Client: The target is aldehyde-activating protein from a Pseudomonadota bacterium.

Target sequence: MSMSYQGGCACGAIRYEISAEPLASVDCYCRDCQKESGTGHESHMVFPHAAVKLIGRGKGWEMTADSGNKKTRFFCSTCGSPVYMTFGMMPDMFAIRAASLDDPSRYNPQVITYKKRAHAWAQLNPNVPAFDEMPLR

Starting minibinder: GRSREEKIREVMELMDKWIEEGGESLELMFEIMEKIERELTQEEMRELYRAFMERYPNFVKPPRFFSALVHLLVQF

A model of the two together, with the target as the first chain:
């Protein structure tokens, strides 16, 4: 029997419960993900938005991808924790930062993107398939 | 140029082959992702996603390919 995925920000003002398996689990090394995570990459999982129960609402920071897709990254306005992300052109998807899980050991990255942008101090698992860039290897 | 429907069908045929081979071929995964990015618009990618989910509705716990596709869709 599958357990839901639960998590939230550090202070508890934002909580989520997700009653589905992830559609994607990705370690991304692009510079935006580095700056937003505050380390060398971002680990995130994408879920069907319909499966998400969310208590509390983060403050959003929106950016526009080259495609015109508006991506909004939500962080807790009380403690600053980045927690989840939504997508204007894919409103049926909802992403979480894997570090926001109550049990982060449930995170299992399936691909690495922007491997070429990883810094020398990053330790990448060589058994995870990797793209050098987001569009192409 | 190829029609929207033709482009999506061609990608779906590669996806079908990838699934038939067990969903483990990295070479096919990269070929599919390259074709999607080179040839499809964002709207066509959404149409591809819907077609895939209709054909494989019991798709549970995505393989490496599906994570790459979903990531491209939300980041692109």
């Amino acid at each position: 029997m599958s357990m839901s995925y639960q998590g939230g920000c550090a202070c508890g003002a934002i909580r989520y419960e997700i009653s589905a398996e992830p559609l994607a689990s990705v370690d991304c090394y692009c510079r935006d993900c580095q700056k937003e995570s505050g380390t060398g990459h971002e680990s995130h999982m994408v879920f069907p938005h319909a499966a998400v129960k969310l208590i509390g609402r983060g403050k959003g920071w929106e950016m526009t991808a080259d495609s015109g897709n508006k991506k909004t990254r939500f962080f807790c306005s009380t403690c600053g924790s980045p927690v989840y992300m939504t997508f204007g052109m894919m409103p049926d998807m909802f992403a979480i930062r894997a570090a926001s899980l109550d049990d982060p050991s449930r995170y299992n990255p399936q691909v690495i993107t922007y491997k070429k942008r990883a810094h020398a101090w990053a330790q990448l698992n060589p058994n995870v398939p990797a793209f050098d860039e987001m569009p192409l290897r | 140029g190829r029609s929207r429907e033709e482009k999506i069908r061609e990608v779906m045929e590669l996806m079908d082959k990838w699934i038939e081979e067990g969903g483990e071929s990295l070479e096919l995964m990269f070929e599919i992702m390259e074709k999607i990015e080179r040839e499809l618009t964002q709207e066509e990618m959404r149409e591809l996603y819907r077609a895939f989910m209709e054909r494989y509705p019991n798709f549970v716990k995505p393989p490496r390919f599906f994570s790459a596709l979903v990531h491209l869709l939300v980041q692109f």

Consultant: Every structure and binding effect discussed here is predicted by computation rather than measured.

Client: The first mutant is Y49F with P62G. Binder Y49, in helix 3, rests on target M93, and loop residue P62 on target P22 and L23. What happens?

Consultant: It is predicted to bind more weakly, so the start remains the best design so far, the base for each new mutant. Its placement is uncertain, though glycine may loosen a loop that proline holds in shape.

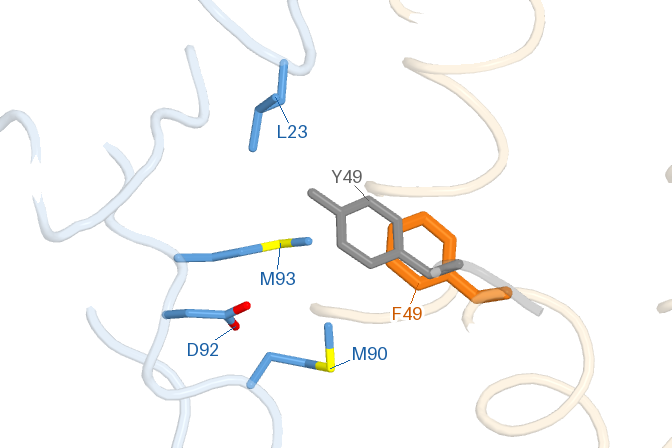
Y49F near target M90 and M93, with the old side chain gray, the new one orange and target residues blue. These views use one predicted model apiece and draw its polar contacts as dashes; the text counts only contacts that most of the models share.

Client: What about M29A and E34R in helix 2? Binder M29 lies against target P129 and F131, while E34 has no lasting partner.

Consultant: The pair scores below the start, with no reliable pose. Alanine plausibly gives up hydrophobic contact, but the charge reversal could also contribute.

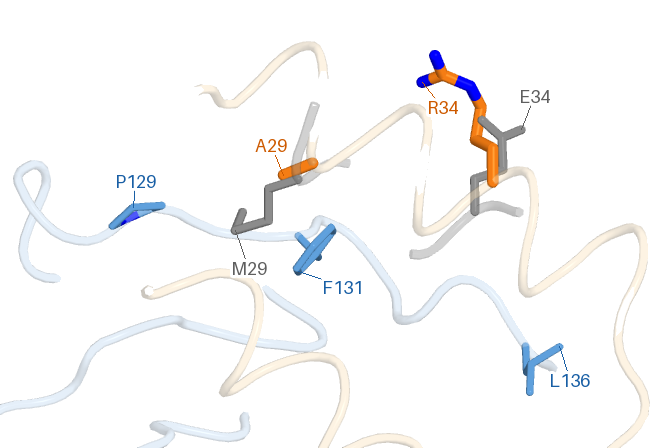
M29A and E34R with target P129, F131 and L136.

Client: Next come F30W, E34Q, Y49H and H71Y. Binder F30 touches target F131, E34 is free, and Y49 meets target M93. In helix 4, H71 contacts target V26, C28 and T113, hydrogen-bonding to H44 and T113.

Consultant: The combination is computed to be unfavorable. The new contacts are unclear, but tyrosine may be unable to reproduce histidine's hydrogen-bond geometry.

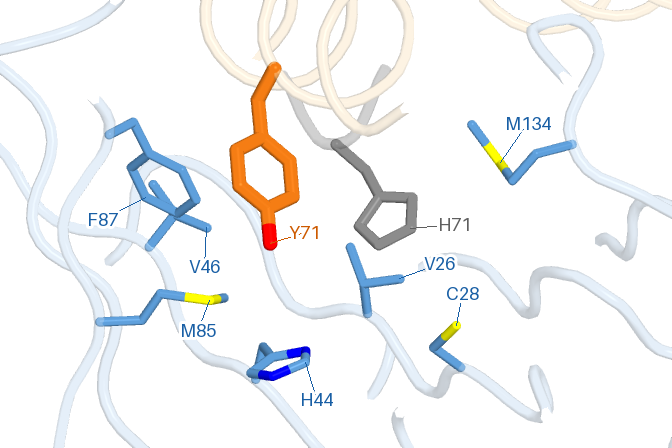
H71Y among target V26, C28 and H44.

Client: And Y49N with Q75M? Binder Y49 covers target M93, and Q75, in the tail, hydrogen-bonds to target K71.

Consultant: This scores below the start and has no trustworthy placement. Losing either the aromatic ring or glutamine's polar amide could be responsible.

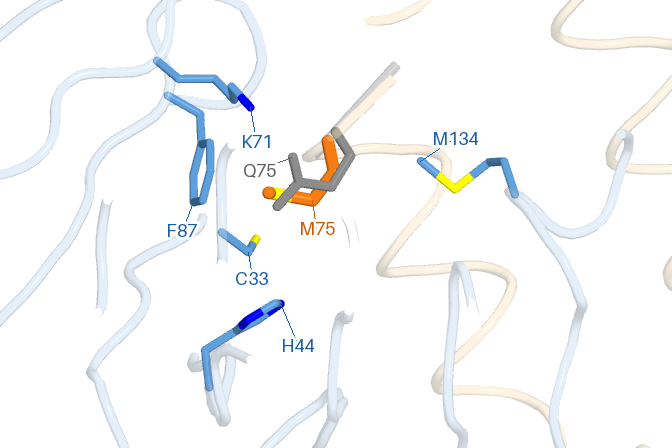
Q75M near target H44, K71 and F87.

Client: Consider M33L, P62A, R64F and V70W. Binder M33 meets target F131, P62 meets P22 and L23, and R64 meets Q110 and P129. Binder V70 nestles among target L23, A24, V46 and M93.

Consultant: Weaker binding is predicted. Tryptophan may overfill valine's hydrophobic niche, though there is no dependable structure to check.

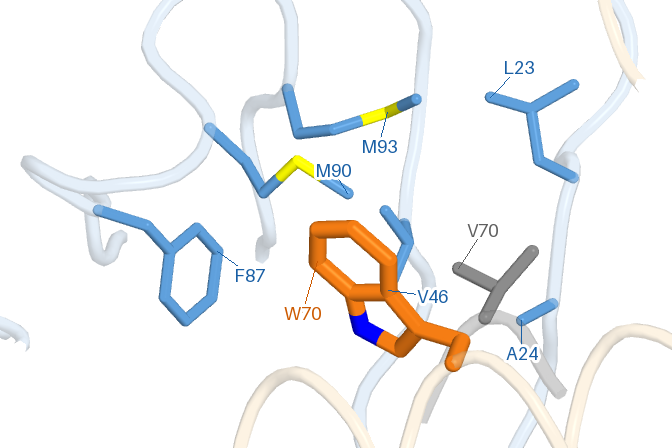
V70W among target L23, A24, V46 and M93.

Client: How about F30T, Q42D, R64K and S67G? Binder F30 leans on target F131, Q42 grazes target S67, and R64 reaches Q110 and P129. The binder's own S67 sits on target A24 and hydrogen-bonds to the S25 backbone.

Consultant: These are computed to be unfavorable, and the pose is unresolved. Threonine removes an aromatic surface, and glycine removes a hydroxyl and tends to destabilize helices; either could matter.

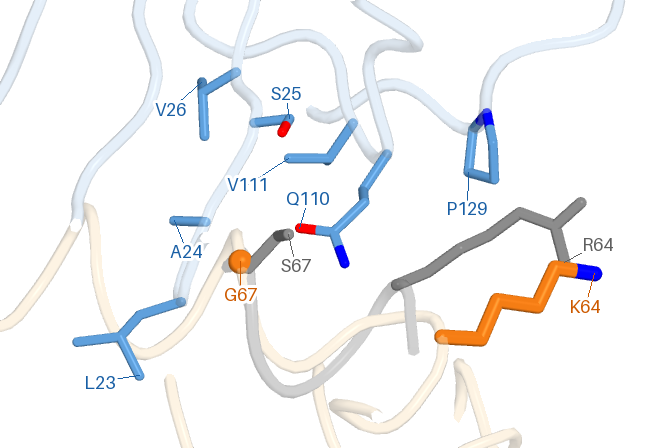
S67G and R64K near target A24, S25, Q110 and P129.

Client: Then F66G and V74N, both in helix 4. Binder F66 lies on target L23. V74 contacts target F87, M90 and M93, and its backbone bonds to N69.

Consultant: The mutant scores far below the start, without a credible pose. Both mutations strip hydrophobic surface from the helix, which probably suits these nonpolar partners poorly.

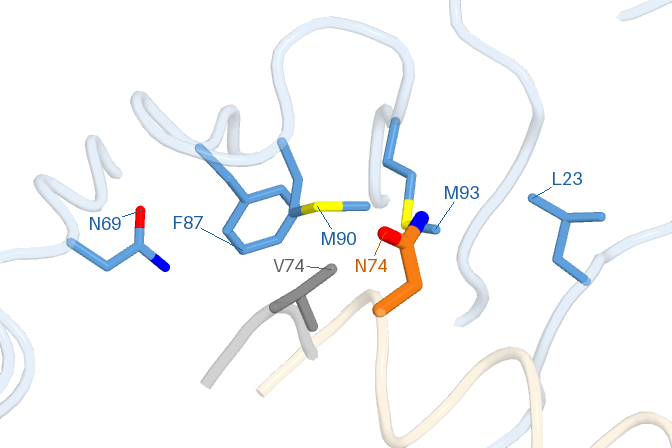
V74N laid onto the earlier design's pose, near target F87, M90 and M93.

Client: What do R64P and F66L do? Binder R64 rests against target Q110 and P129, and F66 against L23.

Consultant: This mutant is predicted to bind much more tightly and becomes the best design so far. Binder P64 only brushes target Q110 and V111, L66 only brushes L23, and V70 loses L23, so the contacts don't explain the gain. Proline may steady the beginning of helix 4, but neither mutation is tested alone.

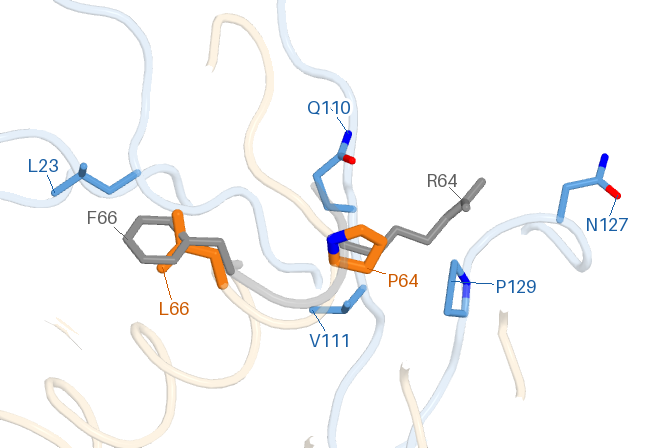
R64P and F66L beside target L23, Q110 and V111.

Client: On that base, what about E34L, L66Y, H71F and Q75M? Binder E34 has no steady partner and L66 skims target L23. H71 contacts target V26 and C28 and bonds to T113, while Q75 bonds to K71.

Consultant: They are computed to be strongly unfavorable. No clear pose emerges, but the side chains of phenylalanine and methionine are poor substitutes for hydrogen-bonding groups.

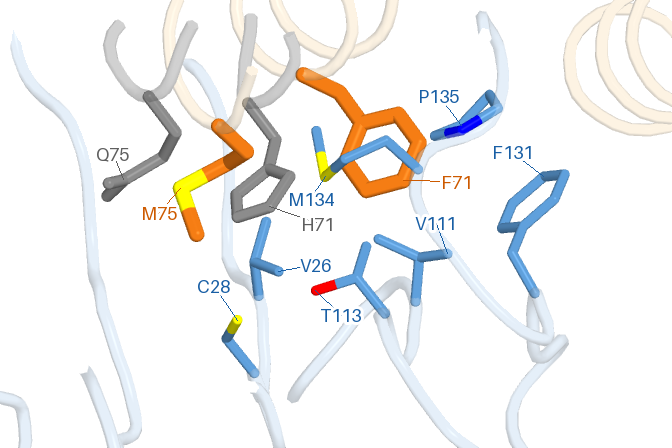
H71F and Q75M with target V26, C28, T113 and M134.

Client: Next are P64I and F76Y. Binder P64 lightly touches target Q110 and V111. The terminal F76 rests on target P135, its backbone bonded to target S67.

Consultant: The pair scores below the best design so far. Binder I64 settles against target Q110, V111 and P129, and Y76 keeps the old contacts, while M29 loses P129 and P62 loses L23. Fuller contact at position 64 may not repay the loss of proline's rigidity.

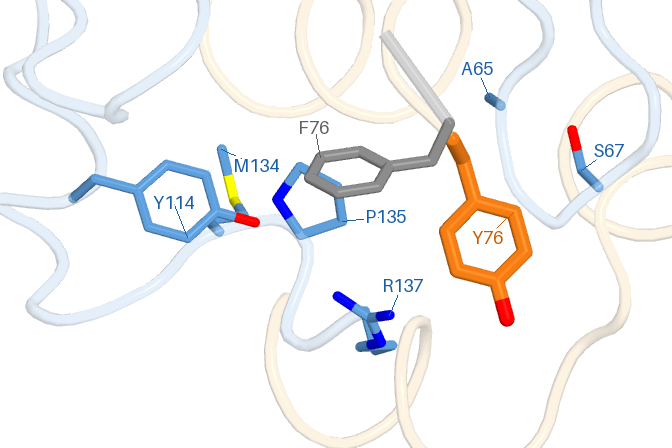
F76Y near target S67 and P135.

Client: And E34D, P62R, L66R and Q75M? Binder E34 is unpartnered, P62 touches target L23, L66 grazes it, and Q75 bonds to target K71.

Consultant: Much weaker binding is predicted. Binder D34 and R62 find no steady partner, R66 lies on target L23 and bonds to its backbone, and M75 lies on K71 with a backbone hydrogen bond. Two charges replacing nonpolar residues around L23 may cost more than a new bond returns.

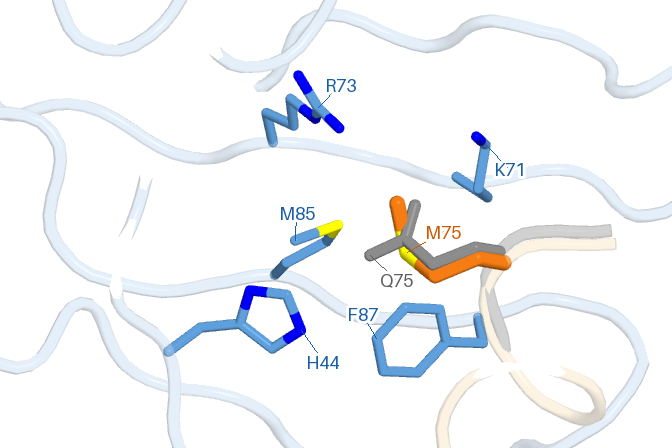
Q75M near target K71, M85 and F87.

Client: What about P62F and V74W? Binder P62 contacts target L23, while V74 sits among F87, M90 and M93 and bonds through its backbone to N69.

Consultant: This scores far below the best design so far and cannot be placed reliably. Since the asparagine mutant also suffers, position 74 may need a side chain both nonpolar and compact, though neither case isolates it.

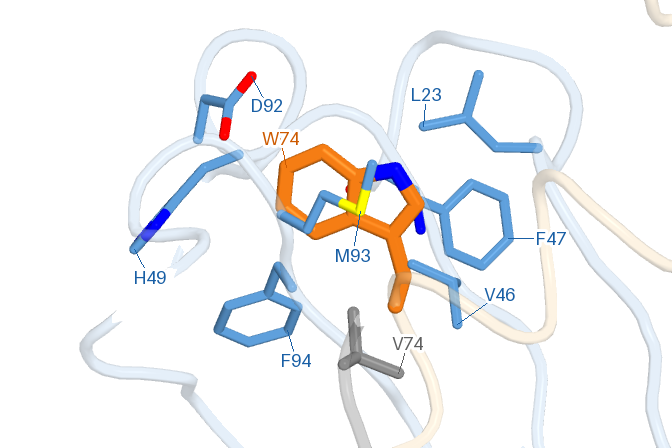
V74W laid onto the earlier design's pose, near target L23, V46 and M93.

Client: Take F30I and L66K. Binder F30 meets target F131, and L66 just reaches L23.

Consultant: The result is computed to be very unfavorable. Binder I30 still meets target F131 and K66 lies on L23, but M29, P62 and F76 lose P129, L23 and P135, respectively, as other contacts form. Isoleucine may cover F131 less well, or lysine's charge may sit badly beside leucine.

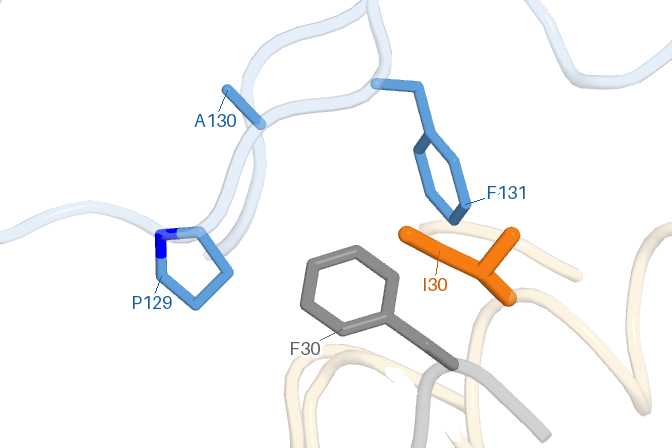
F30I beside target P129, A130 and F131.

Client: Now M33I, E34D, E37G and P63T. Binder M33 touches target F131, and E37 lies on P135 and L136, bonding to the L136 backbone. E34 and loop residue P63 lack steady partners.

Consultant: Predicted to bind more tightly, this becomes the best design so far. Binder I33 contacts both target F131 and P135, and G37 forms a backbone-to-backbone hydrogen bond with R137. Binder D34 grazes target P135, and T63 grazes Q110. Glycine may let the target's tail approach helix 2, though the credit belongs to the set. The binder's tail also shifts, bringing F76 against target V26, H44, V46 and F87.

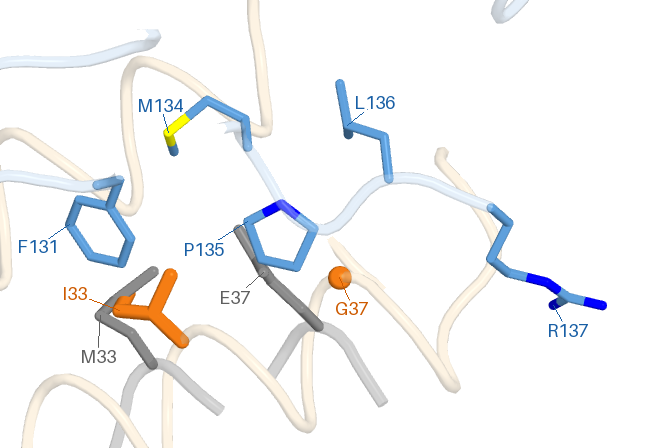
E37G and M33I along target F131, P135, L136 and R137.

Client: From there, what do E39R and L40N do? Both binder residues, where helix 2 ends, only skim target R137.

Consultant: They score below the best design so far. Both replacements still skim target R137, while binder Q42 loses its bond to N69 and L72 loses L136. Swapping a negative charge for a positive one near arginine may be the drawback.

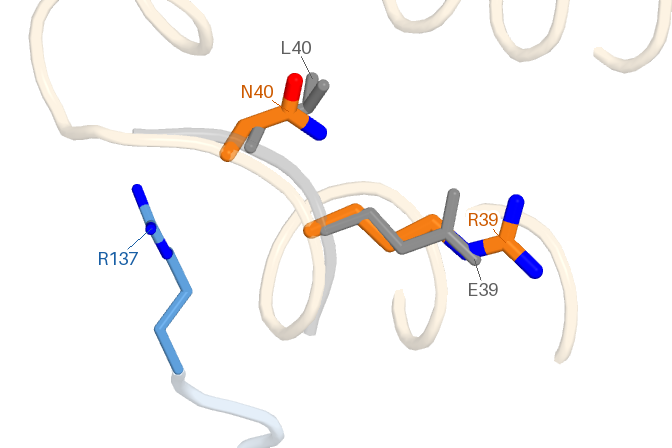
E39R and L40N near target R137.

Client: And K7R, E39V, L40K and A68L? Binder K7, in helix 1, is close to the like charge of target R137, which E39 and L40 brush. A68 faces target F131.

Consultant: This mutant is predicted to bind far more weakly. Binder R7 and K40 have no steady contacts, and V39 grazes target L136. Binder L68 reaches target F131 and P135, while I33 loses P135 and G37 loses its R137 bond. The larger leucine may push the target's tail away from helix 2.

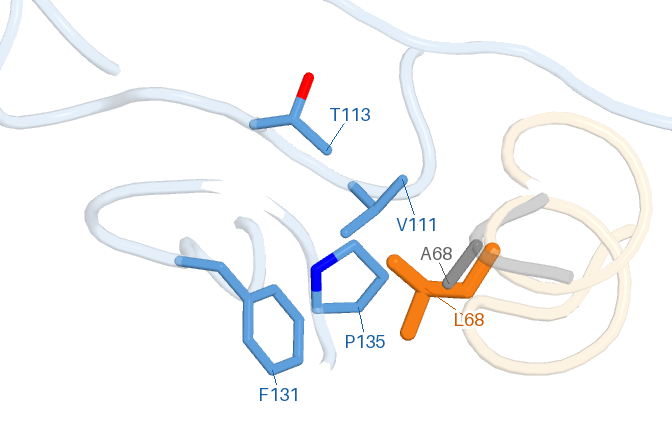
A68L near target F131 and P135.

Client: Consider S67Q, H71M, L72F and F76M. Binder S67 touches target A24 and V111 and bonds to the S25 backbone. H71 bonds to target T113 amid C28, Y114 and M134, and L72 lies along M134, P135 and L136. F76 contacts target V26, H44, V46 and F87, with a backbone bond to K71.

Consultant: Together they are computed to be highly unfavorable. Binder Q67 keeps the S25 bond, but M71 touches target V26 and M134 without bonding to T113, and F72 loses L136. Binder M76 moves to target L136, its backbone bonded to target S67. Losing both the histidine bond and the aromatic anchor is a likely cause.

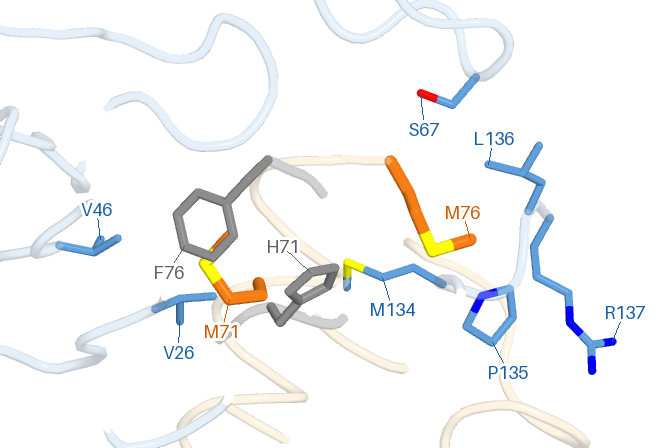
F76M and H71M, with the old binder laid onto the new pose, near target V26, V46, M134 and L136.

Client: What about F30V, K61F, L66V and Q75K? Binder F30 covers target A130 and F131, K61 grazes P22, and L66 rests on L23. Q75 touches target A65 and L136 and bonds to target S67 and, through backbone, K71.

Consultant: It scores far below the best design so far. Binder V30 keeps only target F131, F61 has no steady partner, and V66 hardly reaches L23. Binder K75 gives up glutamine's bonds and sits near target K71. Repulsion between the lysines and thinner hydrophobic packing probably both contribute.

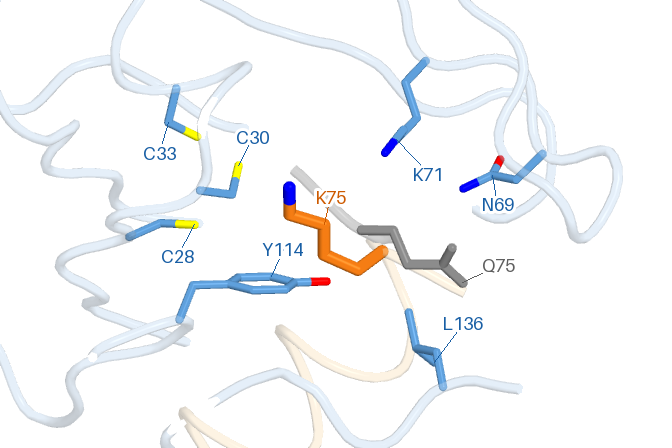
Q75K near target N69, K71 and L136.

Client: Which design is best overall?

Consultant: The one carrying M33I, E34D, E37G, P63T, R64P and F66L. It is predicted to bind much more tightly than the start, with a confidently modelled interface.

Final sequence: GRSREEKIREVMELMDKWIEEGGESLELMFEIIDKIGRELTQEEMRELYRAFMERYPNFVKPTPFLSALVHLLVQF

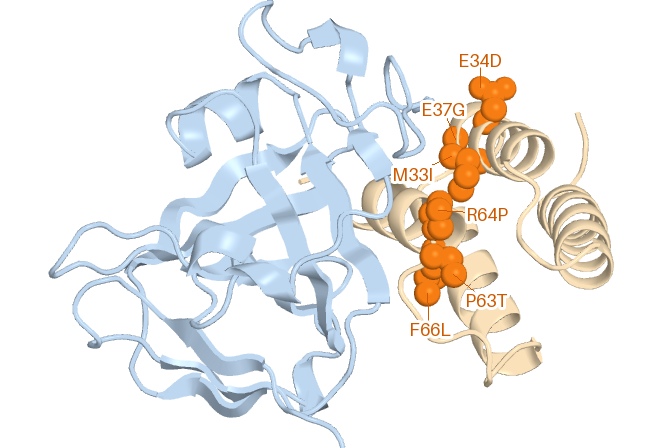
The final complex, with the target pale blue, the binder pale orange and side chains that differ from the start as orange spheres.

Client: So what does this target want from a binder?

Consultant: The predictions favor an interface centered on helix 4 and the tail, though mutations always come in groups, so individual preferences are inferred. Binder V70 and V74 supply compact nonpolar side chains for the patch around target V46, F87, M90 and M93, and F76 adds an aromatic ring. Binder S67, H71 and Q75 supply hydrogen bonds to target S25, T113 and S67, respectively. Proline at binder position 64 with leucine at 66 accompanies the largest gain.

Along helix 2, the predictions favor hydrophobic M29, F30 and I33 against target F131, and glycine at 37 beside the R137 backbone. They disfavor extra bulk at binder positions 68, 70 and 74, charge at 66, added positive charge near target K71 or R137, and replacing binder P62, F30 or H71.